The starting design was a nanobody aimed at a bacterial YacP-like NYN domain protein. Nothing here was tested in an assay: the structures and all effects on binding are a model's predictions.

Target sequence: MVKYIVDGHNTINSIPDYIYILEKNYPNCLERIIDDCENYSLKKKIKIHLIFDGNQPFQIPQTNKDLNIFFSGNQKDADTIIIEKAKSMKNAIIITNDKDLRRQIVSFGCKYLSPDEFYDLIISKNKKTSKSNELNAKKTGLSIQEAHWWKKEMLKEINKKEKK

Starting nanobody, numbered sequentially rather than by an antibody scheme: QVQLVESVGGLVQPGDSLRLSCAASGPSPRPYTMAWFRQVPGKEREFVSHISSAGFIHYADSVEGRFTISRDSAKRTVYLQMNTLAPEDTAAYYCAASDRFVEEPSYPGGWDSWGQGTLVTVSS

Modelled complex:
């Protein structure tokens, strides 16, 4: 059965790694969170519903059967879809920081996790890498020809300035 | 670390088609994000196409509509179907892979592993 119902935009706006991408390229940020959720669903053999506000901005490939992606469209918002699913999916865990949504889904007997807690689950095998990045600041330049450009945390600082 | 095994290229005539493949083997439990690049002697390595772990596909403008990237059902082999080949497509074609999301697929520095390359020659 569905294990997680993820408030997509709320999660994106709560996670520094996603915010960084969002500020540069919204479609790329959607691709990233979809990729993360699919890989986690495959790894743990669990079902995830990922819910976004608004219209689908581009074609999304048919991935595995355990990740389902929903866009609320013009007539509803993501909270409405999440509430409807929470009522029918008794053991699902809702991923959101929205306090009003949390209150509503708890009244249906659902549990919740914060986006931060969920993200830690998704990248748990990369915990050391995340800690190293925080301590060492921003090493993404891997290739020698581009290493200086990526190792220029000045570029990361520029991206931070543009958005954060 | 992932190992990449590329198919043999070929010599073809303008307008012909050719299909390249690249098989990835490694410990990752999820599909690798995979790409094709190409390089002409004396020029910079050029992005051709990529397919992400989740199946998102992007093409360089120069090949969109003529080339198609795909992968097998096991999601370990990526293919590049090259249709309507022209002399400008003559290059060494390289497969690349990453076990994580690649934020800038067209940027060679974002890719962890590379194939040895395969020659594609389109003669008139």
């Amino acid at each position: 059965m569905v294990k997680y119902i993820v408030d997509g935009h709320n999660t994106i706006n709560s996670i520094p790694d996603y915010i960084y991408i969002l500020e540069k390229n919204y479609p790329n940020c959607l691709e990233r969170i979809i990729d993360d959720c699919e890989n986690y669903s495959l790894k743990k053999k669990i079902k995830i519903h990922l819910i976004f506000d608004g219209n689908q901005p581009f074609q999304i490939p048919q991935t595995n059967k355990d990740l389902n992606i929903f866009f609320s469209g013009n007539q509803k918002d993501a909270d409405t879809i999440i509430i409807e699913k929470a009522k029918s999916m008794k053991n699902a865990i809702i991923i959101t920081n929205d306090k009003d949504l949390r209150r509503q889904i708890v009244s249906f007997g659902c549990k919740y996790l914060s986006p931060d807690e969920f993200y830690d689950l998704i990248i748990s095998k990369n915990k050391k890498t995340s800690k190293s990045n925080e301590l060492n600041a921003k090493k993404t330049g891997l290739s020698i020809q581009e290493a200086h450009w990526w190792k220029k945390e000045m570029l990361k600082e520029i991206n931070k300035k543009e958005k954060k | 670390q992932v190992q990449l095994v590329e198919s043999v290229g070929g010599l073809v005539q303008p307008g012909d088609s050719l299909r390249l493949s690249c098989a990835a083997s490694g410990p990752s439990p999820r599909p690798y994000t995979m790409a094709w690049f190409r390089q002409v002697p004396g020029k910079e390595r050029e992005f051709v196409s990529h397919i992400s772990s989740a199946g998102f596909i992007h093409y360089a403008d120069s090949v969109e509509g003529r080339f198609t990237i795909s992968r097998d059902s096991a999601k370990r082999t990526v293919y590049l179907q090259m249709n309507t080949l022209a002399p400008e497509d003559t290059a060494a074609y390289y497969c690349a892979a990453s076990d994580r999301f690649v934020e800038e697929p067209s940027y060679p520095g974002g890719w962890d592993s590379w194939g040895q390359g395969t020659l594609v020659t389109v003669s008139s």

The binder sat along a target helix and a neighboring loop. In CDR2, Phe56 lay between the two, while Ser53 and His58 hydrogen-bonded to the helix. CDR3 rested Phe101 on the same helix, and the binder's Arg30, Lys75, Glu103 and Glu104 formed salt bridges with the target's Asp35, Glu38, Arg32 and Lys24, respectively.

The first trial swapped the binder's glycine 55 to serine, where the glycine had just grazed the target's Pro61. The variant's predicted hold on the target was far weaker, and no reliable pose emerged. This turn of CDR2 may need glycine's unusual backbone freedom.

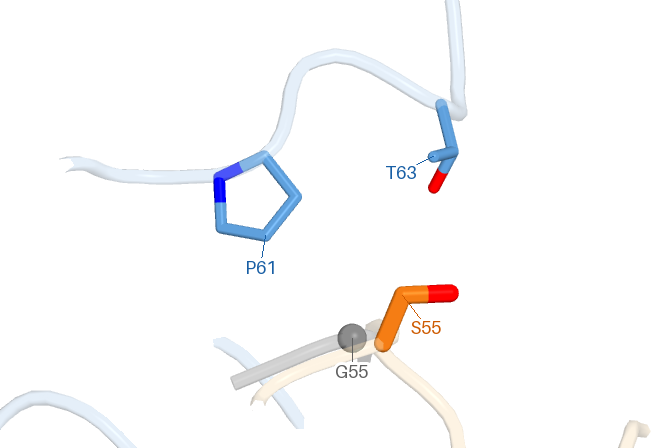
Glycine 55 to serine near the target's Pro61 and Thr63, with the old side chain gray, the new one orange and target residues blue. Dashes in these pictures mark polar contacts in a single prediction; the text goes by what most predictions agree on, which may be fewer bonds.

Next came phenylalanine 56 to aspartate. The ring had packed against the target's Glu31, Ile34, Phe58, Ile60 and Pro61. With this swap, engagement was expected to be severely impaired. The model could not place the binder with confidence, plausibly because a short, acidic side chain suits neither a greasy patch nor the nearby Glu31.

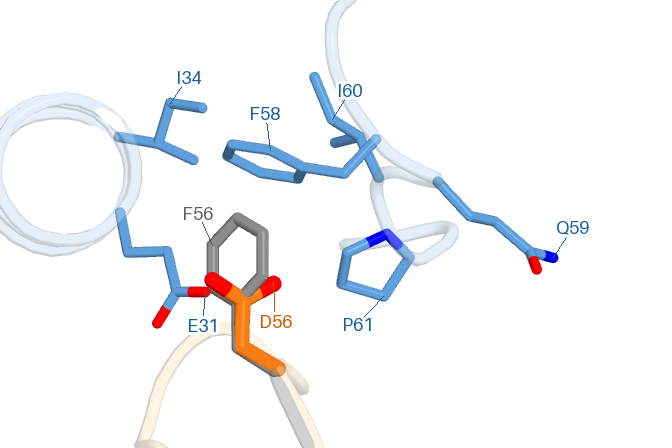
Phenylalanine 56 to aspartate, laid onto the earlier pose, with the target's Glu31, Ile34, Phe58, Ile60 and Pro61.

Another trial paired serine 53 to alanine with phenylalanine 56 to histidine, altering both the hydrogen bond to the target's Asn39 and the ring between helix and loop. The modelled interface was much less stable, with no dependable pose. Histidine is smaller and more polar than phenylalanine, but either swap could have been responsible.

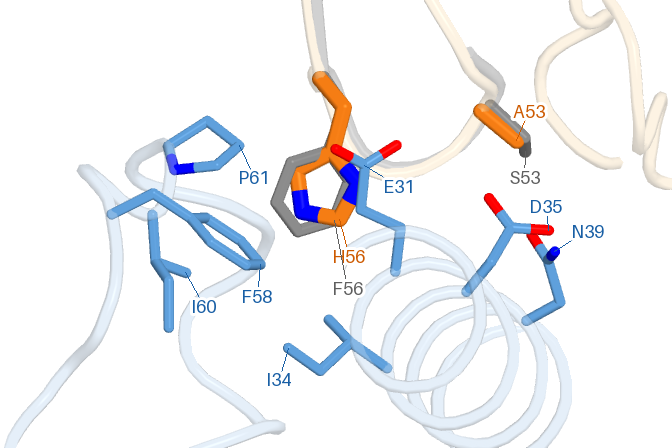
Serine 53 to alanine and phenylalanine 56 to histidine, laid onto the earlier pose, near the target's Ile34, Asn39 and Phe58.

Serine 53 to threonine, again at the Asn39 contact, arrived with tyrosine 107 to phenylalanine, a CDR3 position with no steady partner. As I read the prediction, this was a non-event for binding, and the starting sequence remained the working design. Thr53 kept the hydrogen bond, packed on Asn39 and added a backbone hydrogen bond to the target's Asp35. The shifted pose cost the binder's Glu103 its bond to the target's Asn28, perhaps offsetting those gains.

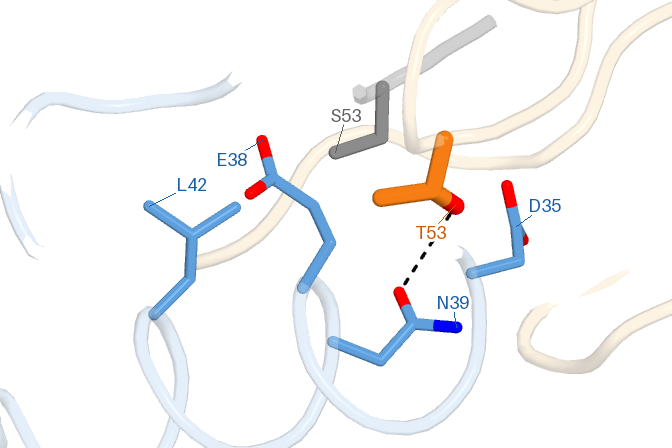
Serine 53 to threonine beside the target's Asp35, Glu38, Asn39 and Leu42.

Histidine 58 to lysine was then combined with tyrosine 107 to serine. Only the histidine had a steady contact, a hydrogen bond to the target's Glu31. Predicted affinity was lost as a result, and the pose became uncertain. Lysine might seem a natural partner for glutamate, but its effect could not be separated from the loss of the tyrosine ring.

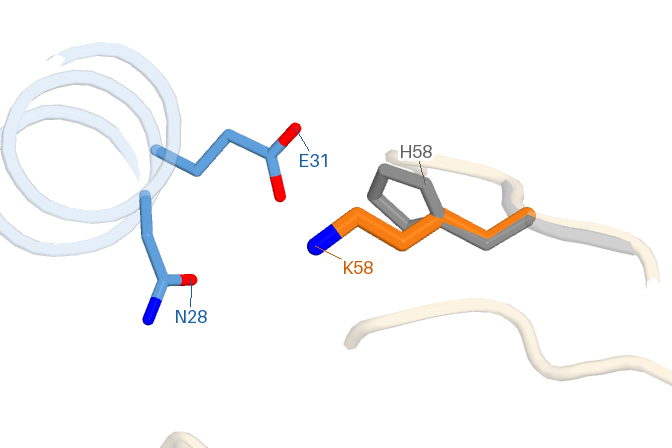
Histidine 58 to lysine, laid onto the earlier pose, near the target's Asn28 and Glu31.

Serine 53 to valine was tried alone, at the position that hydrogen-bonded to Asn39. The binder's computed hold was stronger, and this became the working design. Val53 packed on Asn39 and made a backbone hydrogen bond to Asp35. As the pose shifted, the binder's Ala54 reached the target's Ile34, and its Pro31 and Lys75 reached Leu42. A branched, fully nonpolar side chain may seat this loop better than one carrying a hydroxyl.

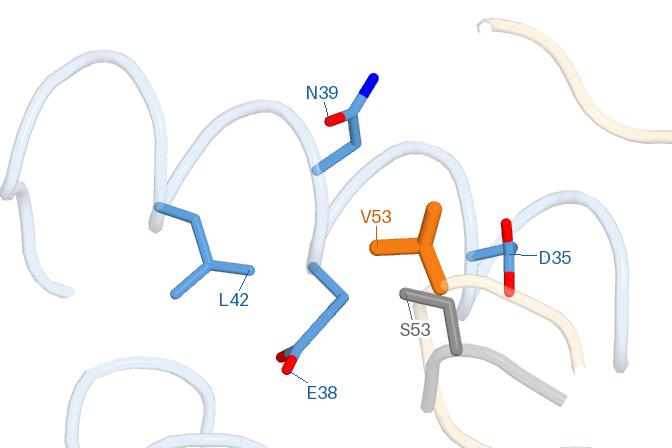
Serine 53 to valine beside the target's Asp35, Glu38, Asn39 and Leu42.

In CDR3, phenylalanine 101 to glycine was paired with tyrosine 107 to threonine. Phe101 had lain across the target's Asn28, Glu31, Arg32 and Asp35, while Tyr107 still had no steady partner. On taking these swaps, the binder was predicted to engage less well, so neither was kept. Gly101 offered only a backbone hydrogen bond to Arg32, and the new pose gave up packing on Ile34. The missing ring is the likelier cause, though the pairing leaves that open.

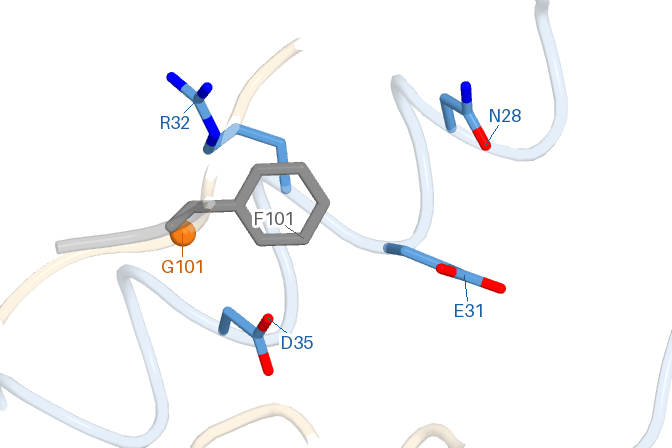
Phenylalanine 101 to glycine with the target's Asn28, Glu31, Arg32 and Asp35.

Phenylalanine 101 to tryptophan put a different ring on that same stretch of helix. The modelled interface came out more stable, and the swap joined the working design. Trp101 packed on Arg32 and Asp35 and reached the target's Ile21. Its broader face probably covered this surface well enough to outweigh the loss of Glu103's contacts with Ile21 and Arg32.

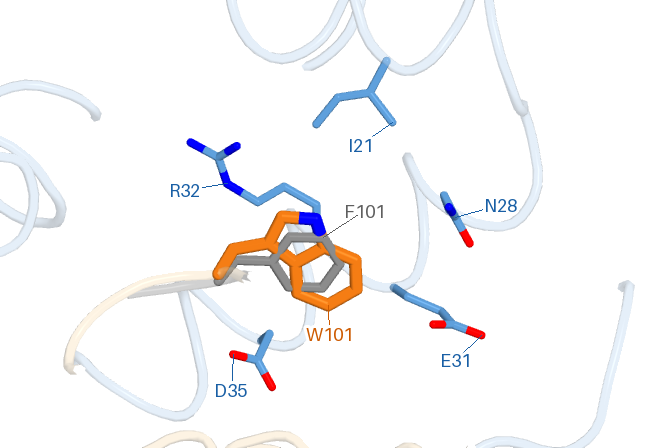
Phenylalanine 101 to tryptophan, the old binder laid onto the new pose, near the target's Ile21, Arg32 and Asp35.

Proline 29 to serine changed a CDR1 residue with no lasting target contact. To my eye, the prediction showed no real gain or loss for binding, and the swap was set aside. The pose moved, but serine found no partner either.

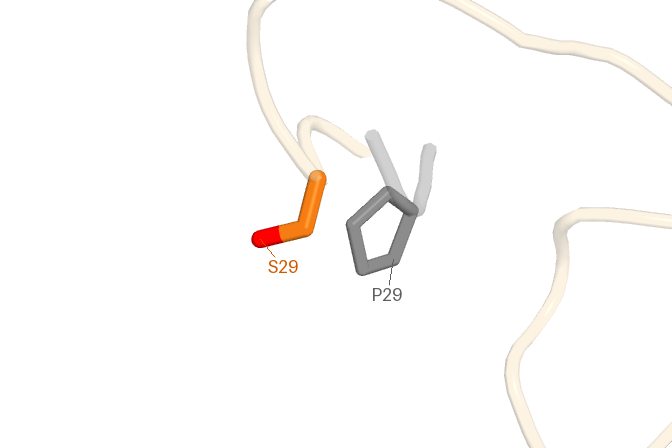
Proline 29 to serine, with no target residue close enough to draw.

Phenylalanine 56 to lysine returned to the ring between the target's helix and loop. The swap brought a steep drop in expected affinity and left no trustworthy pose. With aspartate faring similarly, the patch seemed to need nonpolar bulk more than charge of either sign.

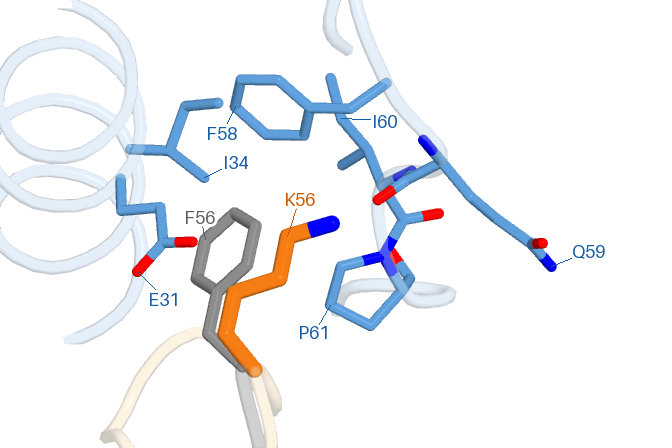
Phenylalanine 56 to lysine, laid onto the earlier pose, with the target's Glu31, Ile34, Phe58, Ile60 and Pro61.

Proline 29 to serine, still away from the target, was then tried with histidine 58 to arginine, at the hydrogen bond to Glu31. This variant's predicted hold was stronger, and both swaps were carried forward. Arg58 formed a salt bridge with Glu31 and a hydrogen bond to Asn28, and Trp101 gained packing on Asn28. Since Ser29 alone had made little difference, arginine likely deserved the credit. Its broad, forked tip can serve neighboring partners more readily than the tip of lysine can.

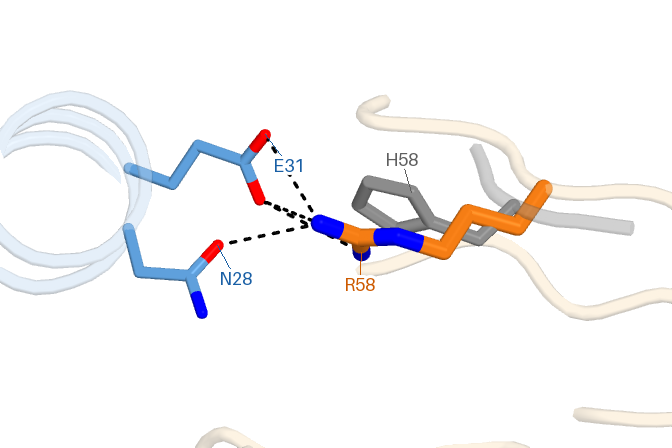
Histidine 58 to arginine with the target's Asn28 and Glu31.

Arginine 100 to lysine altered a CDR3 residue that had no steady contact. Engagement was predicted to be preserved, and the working design stayed as it was. Lysine kept the positive charge and likewise found no partner.

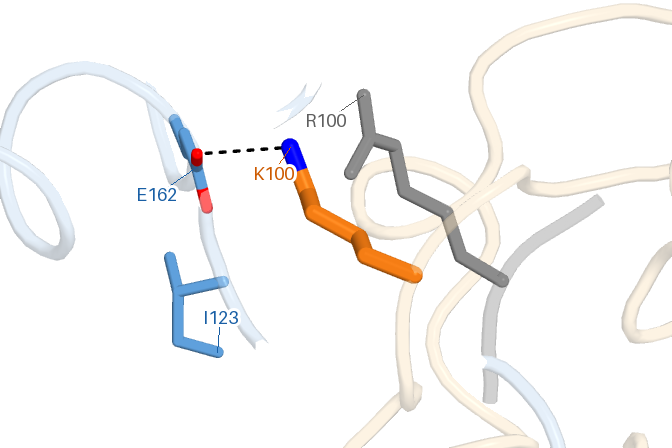
Arginine 100 to lysine, with the target's Ile123 and Glu162.

Threonine 33 to alanine came with glycine 110 to asparagine. The threonine had only brushed the target's Asp35, and the glycine had no steady contact. The computed interface was more stable afterward, and both swaps entered the working design. Neither new residue held the target, but the pose shifted so that the binder's Tyr32 hydrogen-bonded to Asp36 and packed on Asn39. Its Arg30 moved onto Leu42 and away from the like-charged Lys43. The benefit looked indirect and could not be assigned to either swap.

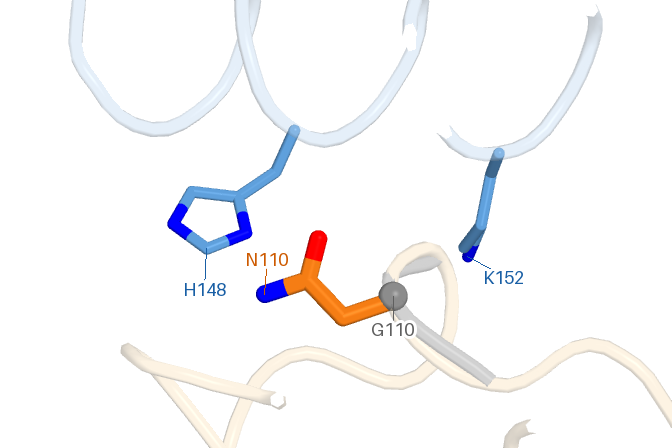
Glycine 110 to asparagine, the old binder laid onto the new pose, with the target's His148 and Lys152.

Phenylalanine 56 to serine was paired with aspartate 112 to asparagine. The ring by now touched Asp35 as well as its earlier partners, while the binder's Asp112 had no steady contact. I read the prediction as a heavy loss for binding, with no credible pose. The swaps were not separated, but the result matched the other trials that removed Phe56.

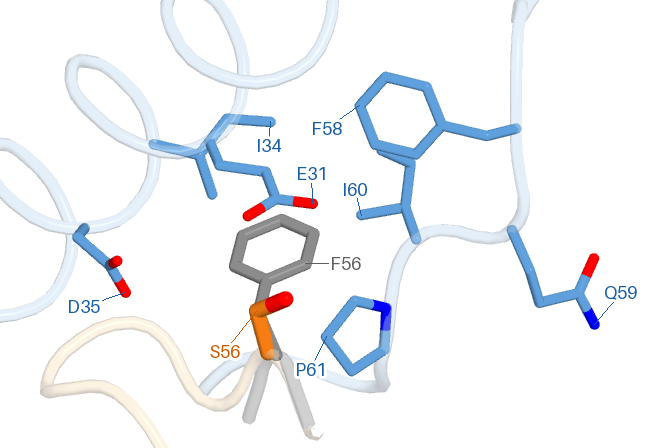
Phenylalanine 56 to serine, laid onto the earlier pose, near the target's Ile34, Asp35, Phe58, Ile60 and Pro61.

Arginine 100 to glycine removed a side chain that had no regular partner on the target. Predicted affinity fell as a result, and the arginine stayed. Gly100 only skimmed Asp35 and Asn39, and the shifted pose broke Tyr32's contacts with Asp36 and Asn39. Since lysine had been tolerated, a long, positive side chain here may help position the loops.

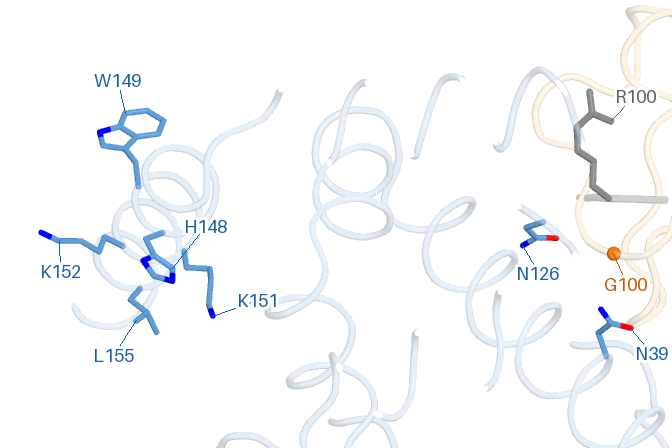
Arginine 100 to glycine, with target residues including Asn39, His148, Trp149 and Lys152.

Glycine 55 to leucine changed the residue that lightly touched the target's Asp35 and Pro61. The variant's modelled hold was weaker, and the glycine was retained. Leu55 did pack on Pro61, but the binder shifted and its Lys75 left Leu42. As with serine, a side chain may have strained the turn.

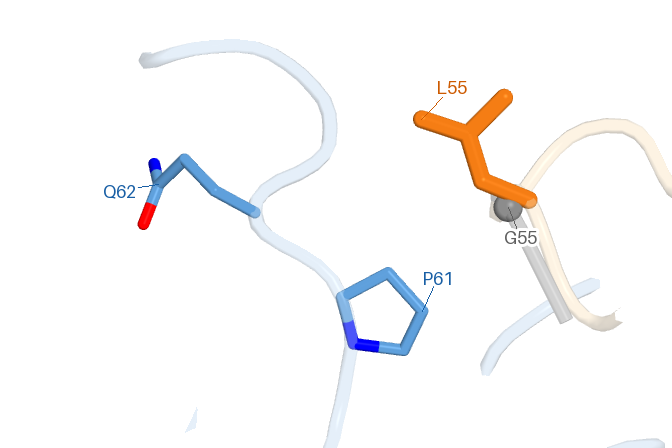
Glycine 55 to leucine beside the target's Pro61 and Gln62.

The best design overall carried Ser29, Ala33, Val53, Arg58, Trp101 and Asn110. It was predicted to bind far better than the starting nanobody, through a confidently modelled interface.

Final sequence: QVQLVESVGGLVQPGDSLRLSCAASGPSSRPYAMAWFRQVPGKEREFVSHISVAGFIRYADSVEGRFTISRDSAKRTVYLQMNTLAPEDTAAYYCAASDRWVEEPSYPGNWDSWGQGTLVTVSS

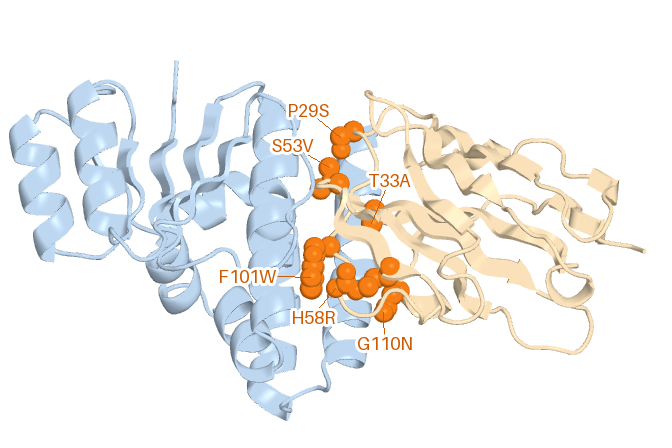
The final complex, with the target pale blue, the binder pale orange and the side chains that differ from the start as orange spheres.

For this target, the predictions favor a binder that covers the helix from Asn28 to Leu42 and the loop beside it. Phenylalanine at binder position 56 fills the patch formed by the target's Ile34, Phe58, Ile60 and Pro61, with glycine preferred at 55. Position 53 suits a small, branched, nonpolar residue against Asn39, and 101 suits a large aromatic spanning Ile21, Arg32 and Asp35. The helix's acidic residues call for positive or hydrogen-bonding partners: Arg58 for Glu31, Lys75 for Glu38, Ser52 for Asp35 and Tyr32 for Asp36. The predictions argue against polar or charged residues at 56, adding a side chain at 55, and glycine at 100 or, less certainly, at 101.